# Reading a nanobody interface with a Photobacterium globin, swap by swap

The target is a globin domain-containing protein from Photobacterium; the sequence used may be just one domain of it. The site combines a largely hydrophobic pocket between helices with a neighbouring loop that carries charged side chains.

Target sequence: MDIHEVFNDSYTRCNRNPHFMPLFYERFLEKDETFRSMFTHVDMENQMKMIKASLLIIMLAATSEQARATVKKFGKRHGPDGLGIKPLDIDLWFECLIDTIKECDPAYNQSVEQAWRQCFNEGITIMKAECKS

Starting nanobody (VHH): EVQLLESGGGEVQPGGSLRLSCAASGFTVSKSVMSWYRQAPGKQREWVSVINLLGSTSYAESVKGRFTISRDNAKNTLYLQMSSLRAEDTAVYYCAKIKPKGGLFYANYKRYWGQGTLVTVKP

Predicted starting complex, target first:
């Protein structure tokens, strides 16, 4: 099965679960108390809607020049001349997403995990490159 | 409301050291993204160093190993310890607060600037 089809099916299953984004944020905020400070003044309901759109843009960076340019802008805003996010922080964020998929996707397996990792690889690489000091 | 007041600038010999301070009011330094920038005569303002919400620090390549960003929570003050100073470090140095205006991975932000403090490294 095509990795994009495996990813799309998994994404659809996860989004049918109303706990997907809340569990992701709960898991992420529990990893490190300092991550919590990033969101202390943010409307979390609106944030969850907007990050869903950002996940799709990050994934599309593998196949769309427009999405790559948008992800580069995201990366610059997070980098040293912005929020100061480091490449390791992006890795931790992505691993929290993977851990959440394991919990939320009733059809989760190794093939699903690899599809998410492969589909996000280009976008994550762009984000991390812009966050290097 | 947000106020940033830099101090500690002055004249120094090559190889010398200075410590810049940025006294902050209207917010908590230890819970903010804080940065140092500098502007040499005739040049654009350039990023020097940042301490992020996670406590991680980063430095521009030109100052790495010579400059150290730090903060004092009790005094609500940001510092830039500068050592091994060179003529090319001559600039007005600015403290900045970076306020996040969105969430992670599609964030926007606003910068608040101090007035600047002049550092002159004599040739």
């Amino acid at each position: 099965m095509d990795i994009h089809e495996v990813f799309n099916d998994s994404y659809t299953r996860c989004n049918r679960n109303p706990h997907f984004m809340p569990l992701f944020y709960e898991r992420f905020l529990e990893k490190d108390e300092t991550f919590r400070s990033m969101f202390t003044h943010v409307d979390m309901e609106n944030q969850m809607k907007m990050i869903k759109a950002s996940l799709l843009i990050i994934m599309l960076a593998a196949t769309s020049e427009q999405a790559r340019a948008t992800v580069k802008k995201f990366g610059k805003r997070h980098g040293p001349d912005g929020l100061g996010i480091k490449p390791l922080d992006i890795d931790l964020w992505f691993e929290c997403l993977i851990d959440t998929i394991k919990e939320c996707d009733p059809a989760y397996n190794q093939s699903v995990e690899q599809a998410w990792r492969q589909c996000f690889n280009e976008g994550i690489t762009i984000m991390k490159a812009e966050c290097k000091s | 409301e947000v106020q940033l007041l830099e101090s500690g600038g002055g004249e120094v010999q090559p190889g010398g050291s200075l410590r810049l301070s940025c006294a902050a009011s209207g917010f908590t330094v230890s819970k903010s993204v804080m940065s140092w920038y500098r502007q040499a005569p005739g040049k654009q303002r350039e990023w020097v160093s940042v301490i992020n919400l996670l406590g991680s620090t980063s430095y521009a390549e030109s100052v790495k190993g010579r400059f150290t960003i730090s903060r004092d929570n009790a005094k609500n003050t940001l510092y830039l310890q500068m050592s091994s100073l060179r003529a090319e470090d001559t600039a007005v140095y600015y403290c900045a607060k970076i306020k996040p205006k969105g969430g992670l991975f599609y964030a926007n932000y606003k910068r608040y600037w101090g007035q600047g403090t002049l550092v002159t490294v004599k040739p």

All structures and binding effects described here are computed, and none has been measured. Numbering runs sequentially along each chain rather than following an antibody scheme.

In the starting model, the binder's CDR3 puts Leu104 and Phe105 into the pocket, around target Trp93. The target loop from Pro80 to Lys86 meets residues from the framework and all three CDRs. Each variant is compared with the baseline, the best design up to that point.

## Arg111Ser

Binder Arg111, in CDR3, forms a salt bridge with target Asp81 and hydrogen-bonds to its backbone. With serine here, the variant is predicted to bind far worse, and it cannot be placed reliably on the target. A short, neutral side chain probably has neither the reach nor the charge to hold Asp81.

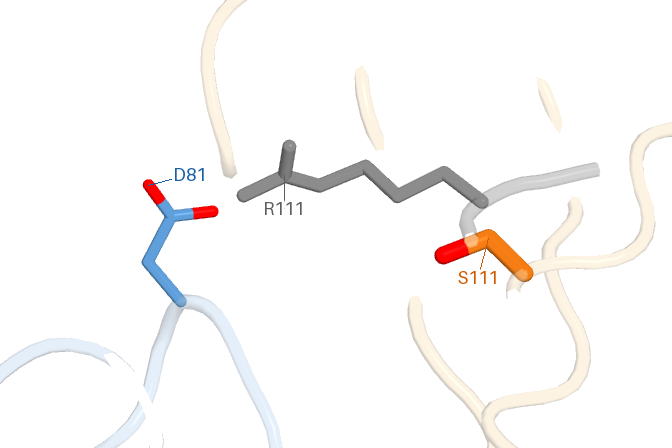
Arg111Ser beside target Asp81, with the old side chain in gray, the new one in orange and target residues in blue. Here and below, any dashes link polar atoms that lie close in one sampled model; the text follows the consensus of the predictions, so the two can differ.

## Tyr106Phe

This swap removes the hydroxyl from CDR3's Tyr106, which rests against target Met50. It is predicted to be harmless but no help, so the baseline stands.

Phe106 lies against target Ser54, Ile58, Phe74, Trp93 and Met127, and its backbone hydrogen-bonds to His78. Binder Leu104 loses its contact with Trp93, so the loop may simply be trading one way of filling the pocket for another.

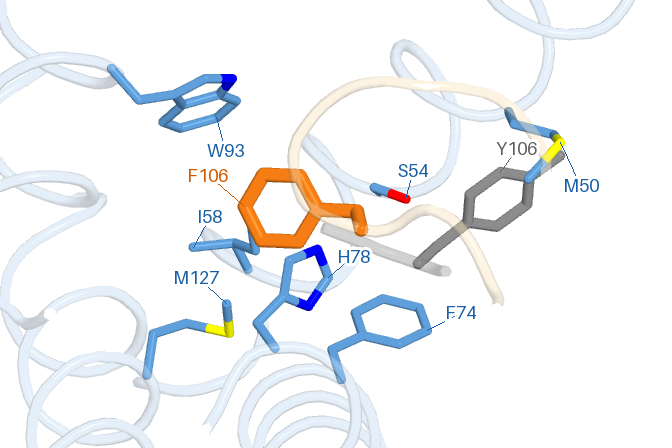
Tyr106Phe with target Met50, Ser54, Phe74, His78 and Trp93.

## Tyr109Trp

Binder Tyr109, also in CDR3, lies across target Arg77, Gly82 and Leu83 and hydrogen-bonds to the Asp81 backbone. The tryptophan variant scores far below the baseline. No dependable pose emerges, but the larger ring may fit poorly against this loop.

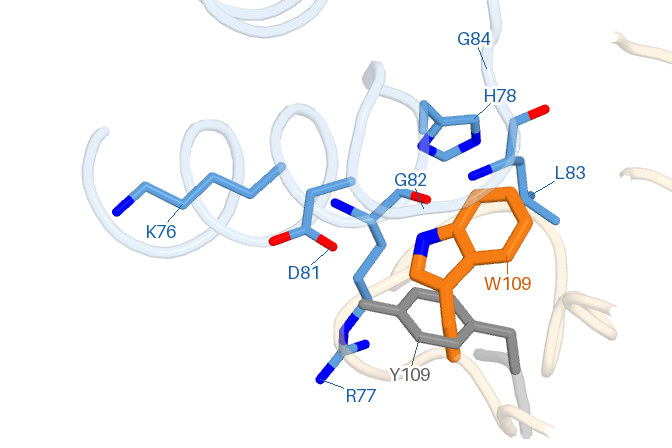
Tyr109Trp laid onto the earlier design's pose, near target Arg77, Asp81, Gly82 and Leu83.

## Arg111Asn

Asparagine now replaces the binder arginine that pairs with target Asp81. This variant is expected to be a much weaker binder, and its position on the target is uncertain. Like serine, asparagine can hydrogen-bond, which suggests that polarity is no substitute for arginine's length and charge.

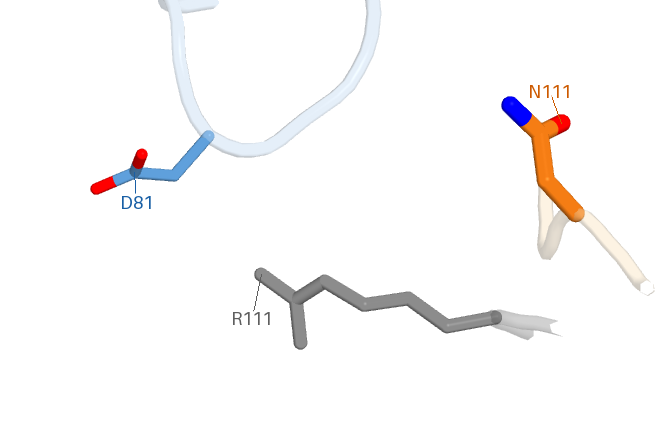
Arg111Asn next to target Asp81.

## Tyr109Arg

Here arginine takes the place of the binder tyrosine covering target Arg77, Gly82 and Leu83. The swap is predicted to be very harmful, leaving no convincing bound arrangement. Losing the ring while bringing a positive charge near Arg77 is a plausible cause.

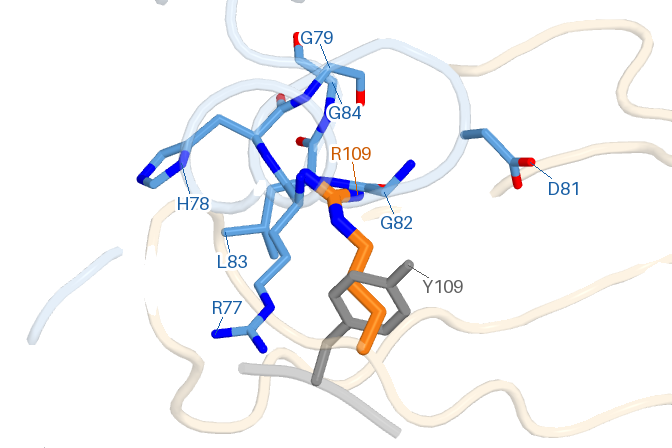
Tyr109Arg superimposed on the earlier design's pose, with target Arg77, Asp81 and Leu83.

## Gly103His and Tyr106Gly

In CDR3, the Gly103 backbone hydrogen-bonds to target Gln47, while Tyr106 touches target Met50. With histidine at 103 and glycine at 106, the variant is predicted to bind more weakly. Its pose is too uncertain to interpret; crowding at 103 or lost packing at 106 could each be responsible.

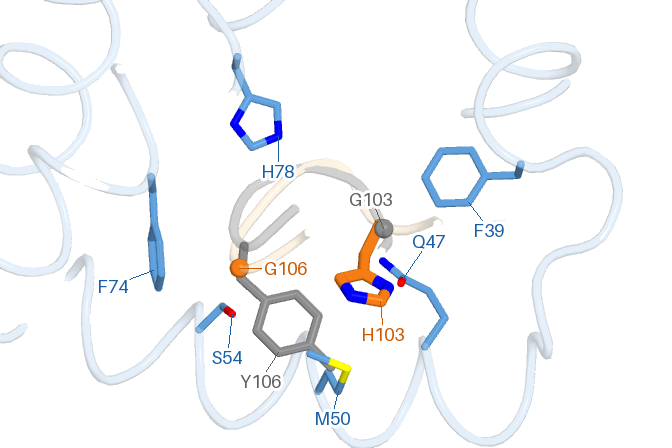
Gly103His and Tyr106Gly among target Phe39, Gln47, Met50 and Ser54.

## Gly103Ile and Ala107Leu

These swaps enlarge two small binder residues, Gly103 by target Gln47 and Ala107 against target His78. The variant scores below the baseline and yields no trustworthy contacts. The loop may lack room for the bulk, or need glycine's flexibility, but the two effects cannot be separated.

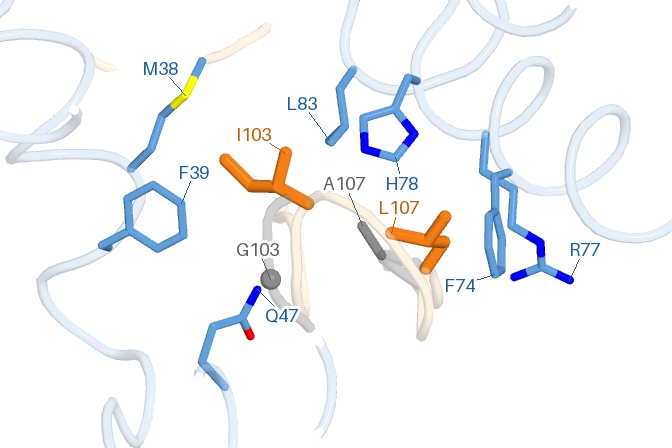
Gly103Ile and Ala107Leu with target Met38, Gln47, Arg77 and His78.

## Leu104Phe

Binder Leu104 sits among target Phe28, Met38, His78, Ile85 and Trp93. With phenylalanine there, the variant is predicted to bind better and becomes the baseline.

Phe104 touches target Phe28, Phe35, Met38, Ile85, Asp89, Ile90 and Trp93, and its backbone hydrogen-bonds to His78. Binder Tyr109 loses its hydrogen bond to Asp81. An aromatic ring suits this greasy pocket, though the gain could come from how the backbone settles rather than from added packing.

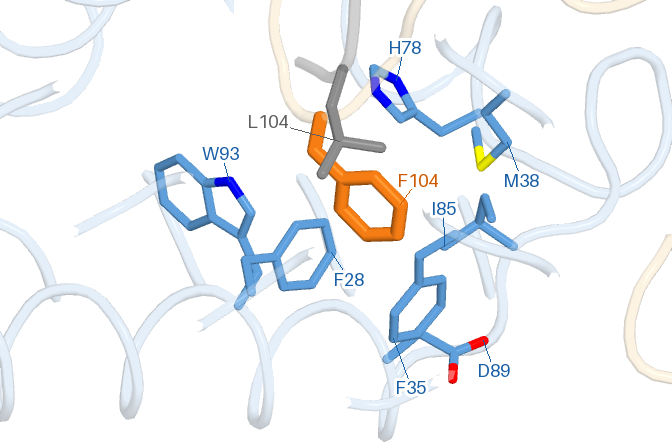
Leu104Phe surrounded by target Phe28, Phe35, Met38, His78 and Trp93.

## Asn52His and Tyr106Phe

Asn52 in CDR2 touches target Gly84 and hydrogen-bonds to its backbone; binder Tyr106 still contacts Met50. Changing them to histidine and phenylalanine is predicted to be very harmful, and no clear pose results. Tyr106Phe alone was neutral, so suspicion falls on His52, although that comparison used the earlier baseline with Leu104.

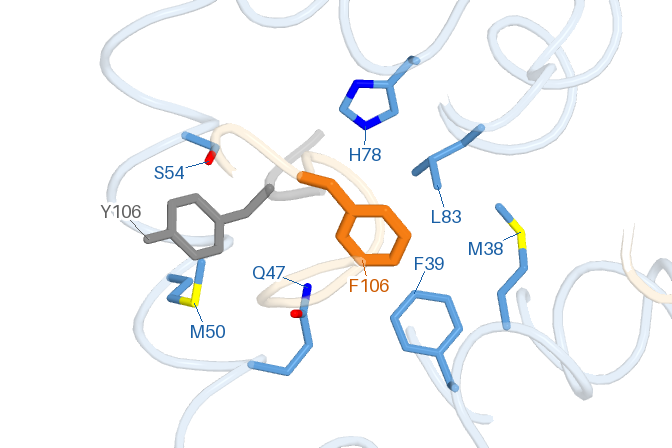
The Tyr106Phe swap of this pair, with target Gln47, Met50, Ser54 and His78.

## Leu54Lys and Ile98Arg

Leu54 in CDR2 leans on target Thr34 and Phe35, while Ile98 in CDR3 only grazes target Gly82 and Leu83. With lysine and arginine in their places, the variant is predicted to bind far more weakly. Its placement is unresolved, so contacts cannot tell us which new positive charge is responsible.

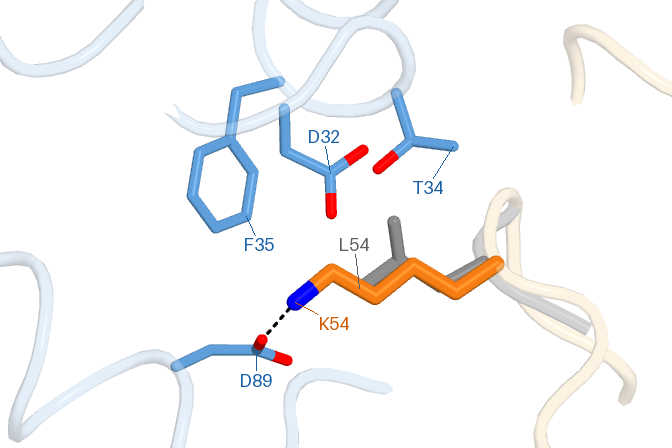
The Leu54Lys swap of this pair, near target Asp32, Thr34, Phe35 and Asp89.

## Phe104Gly

Glycine removes the binder ring lodged among target Phe28, Phe35, Met38 and Trp93. The variant scores about level with the baseline, and Phe104 stays.

Gly104 retains only the backbone hydrogen bond to target His78. Binder Phe105 gains target Ser54 and loses Ile51, while binder Tyr106 gains Ala53 and Ser54. These neighbours may compensate, or the ring may contribute less than its contacts suggest.

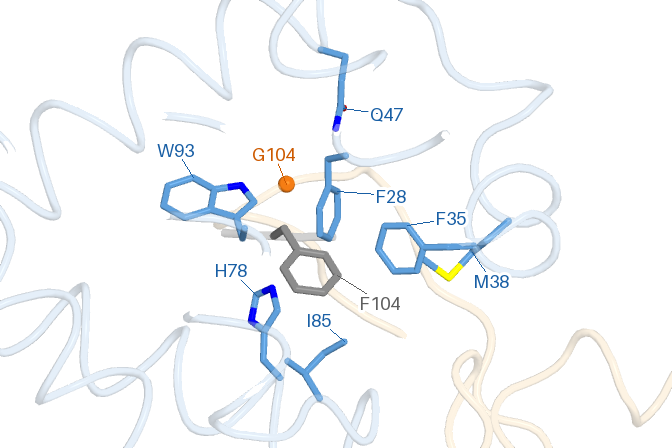
Phe104Gly with target Phe28, Phe35, Met38, His78 and Trp93.

## Tyr59Ser and Tyr106His

Tyr59 in CDR2 just brushes target Ser133, and binder Tyr106 rests on Met50. With serine at 59 and histidine at 106, the variant is expected to be a stronger binder, and both swaps carry forward.

Ser59 remains marginal. His106 contacts target Met50, Ser54 and Phe74, hydrogen-bonding to Ser54 and the Met50 backbone. Binder Phe105 exchanges a contact with target Ile51 for one with His78, and binder Tyr109 regains its bond to Asp81. The compact, polar histidine ring seems the likelier contributor, but neither swap is tested alone.

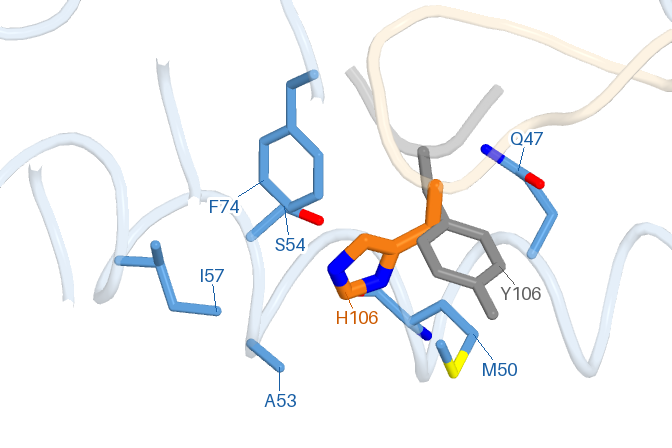
The Tyr106His swap of this pair, beside target Met50, Ser54 and Phe74.

## Tyr109Leu

Leucine replaces binder Tyr109, which covers target Arg77, Gly82 and Leu83 and bonds to the Asp81 backbone. The variant is predicted to bind worse.

Leu109 keeps the packing partners but cannot make the hydrogen bond. CDR2 contacts also shift, and binder Gly102 loses its backbone bond to target Met38. Taken with tryptophan and arginine, this suggests that tyrosine's shape and hydroxyl together suit the spot.

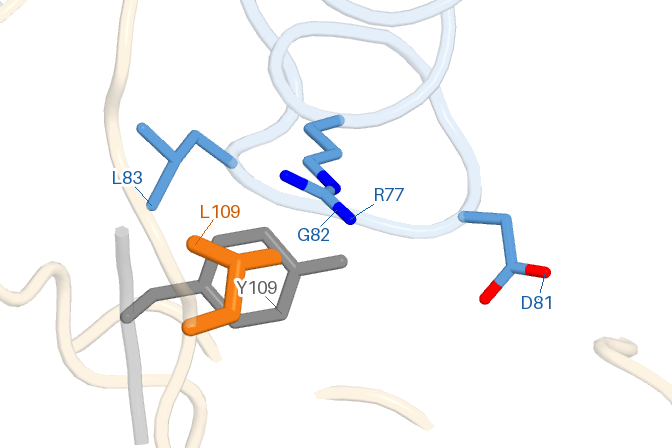
Tyr109Leu against target Arg77, Asp81, Gly82 and Leu83.

## Ser58Asp

Ser58 in CDR2 hydrogen-bonds to target Lys86 and Ser133. With aspartate, predicted binding is essentially unchanged, and serine is retained.

Asp58 forms a salt bridge with Lys86 and hydrogen-bonds to Ser133, which binder Trp47 and Lys64 now also reach. The cost of stripping water from the carboxylate may offset these gains.

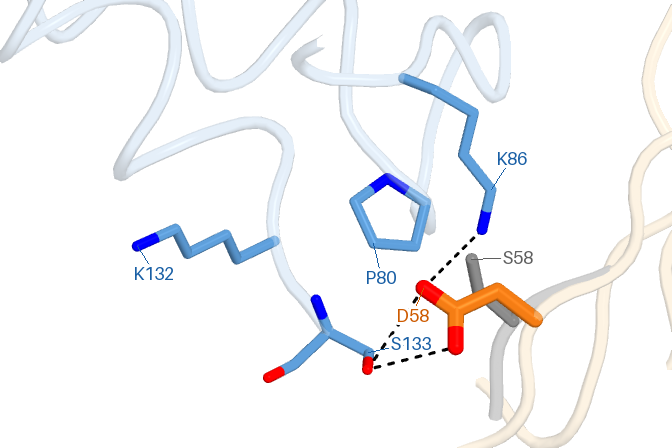
Ser58Asp near target Pro80, Lys86, Lys132 and Ser133.

## Gly102Leu

Gly102 in CDR3 makes a backbone-to-backbone hydrogen bond with target Met38. The leucine variant scores far below the baseline and has no well-defined pose. So close an approach probably leaves little space for a side chain, or requires a turn that glycine makes more easily.

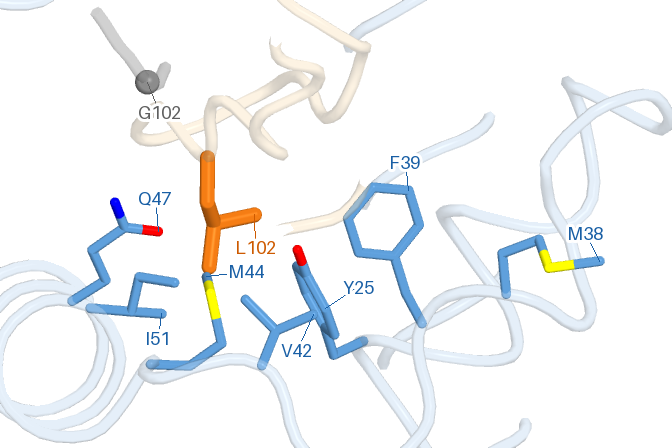
Gly102Leu among target Met38, Phe39, Val42 and Gln47.

## Leu54Arg

In the current baseline, binder Leu54 touches target Thr34. With arginine there, the variant is predicted to bind more tightly and becomes the new baseline.

Arg54 lies against target Asp32 and forms salt bridges with both Asp32 and Asp89, while binder Ser58 gains contact with Pro80. Matching this acidic patch is the likely benefit. Lysine here scored poorly, but it came with Ile98Arg, so that variant does not isolate the effect of charge at 54.

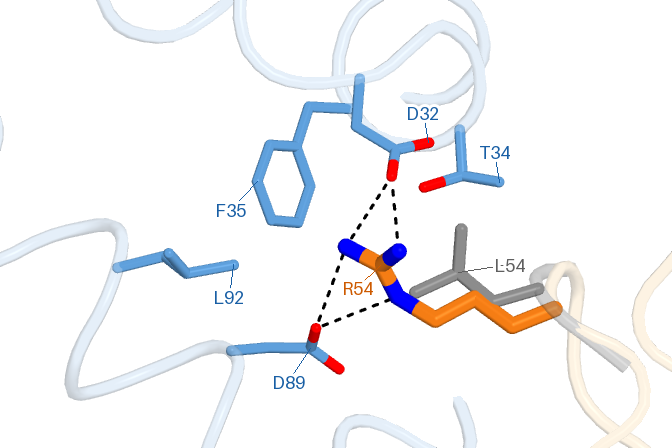
Leu54Arg with target Asp32, Thr34, Phe35 and Asp89.

## Phe104Glu

This swap puts glutamate where the binder's ring meets target Phe28, Met38, Ile85 and Trp93. It is predicted to be harmful.

Glu104 hydrogen-bonds to target Tyr25 and Trp93, touches Phe39 and keeps the backbone bond to His78. Binder Gly102 loses its bond to Met38, and Phe105 its packing against His78. Since glycine was tolerated, burying a charge is a likelier explanation than losing the ring.

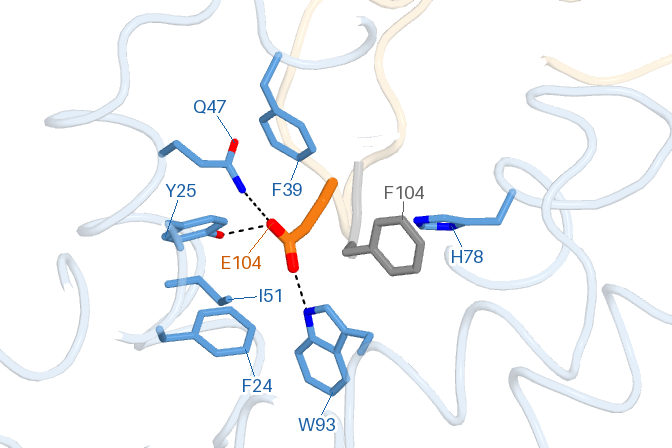
Phe104Glu among target Tyr25, Phe39, His78 and Trp93.

## Arg54Tyr

Tyrosine replaces the binder arginine that bridges target Asp32 and Asp89. The variant is expected to be a weaker binder, so Arg54 stays. Tyr54 touches both aspartates, as well as Thr34 and Phe35, but this broader packing apparently cannot replace the salt bridges.

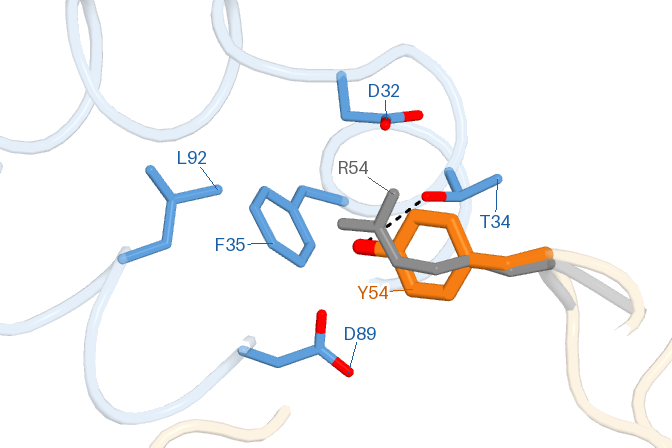
Arg54Tyr beside target Asp32, Thr34, Phe35 and Asp89.

## The final design: Leu54Arg, Tyr59Ser, Leu104Phe and Tyr106His

The best design overall carries these four swaps and is predicted to bind far better than the starting nanobody.

Final sequence: EVQLLESGGGEVQPGGSLRLSCAASGFTVSKSVMSWYRQAPGKQREWVSVINLRGSTSSAESVKGRFTISRDNAKNTLYLQMSSLRAEDTAVYYCAKIKPKGGFFHANYKRYWGQGTLVTVKP

Its modelled interface is only moderately confident, and fine details vary. In the final model, binder His106 simply rests on target Met50, and Tyr109 lacks its hydrogen bond to Asp81, so the bonds seen earlier at those positions deserve caution.

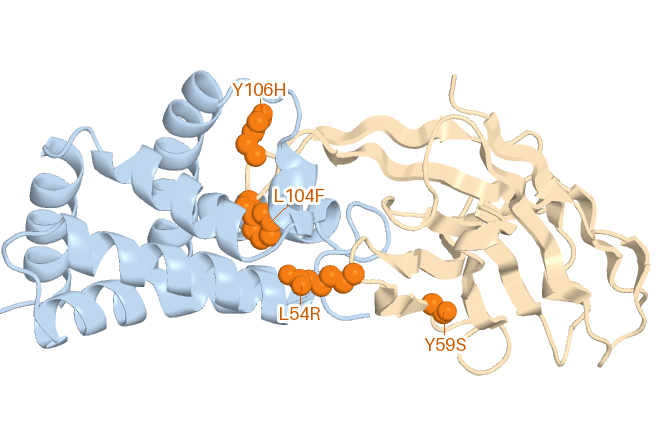
The final complex, with the target pale blue, the binder pale orange and side chains that differ from the start as orange spheres.

## What this target wants from a binder

The predictions favor a firm hold on the target loop around Asp81. That means a long, positive arginine at binder position 111 and tyrosine at 109; every replacement tried at either scores lower. Binder Asn52 also looks worth keeping, though it changes only within a pair. Framework Tyr37 and Trp47 contact the same loop but are untested.

In the pocket, the predictions favor uncharged CDR3 residues. Phenylalanine at 104 is preferred to leucine, although glycine does about as well, and the untested Phe105 supplies hydrophobic packing beside it. Histidine at 106 is favored in company with Ser59. In CDR2, arginine at 54 is favored opposite target Asp32 and Asp89.

The models argue against a negative charge at binder position 104, against bulk at Gly102 and, less certainly, against enlarging Gly103 or Ala107. Extra contacts alone are a poor guide: Asp58 adds a salt bridge for no predicted gain, and Tyr54 touches more of the target than arginine does yet scores below it.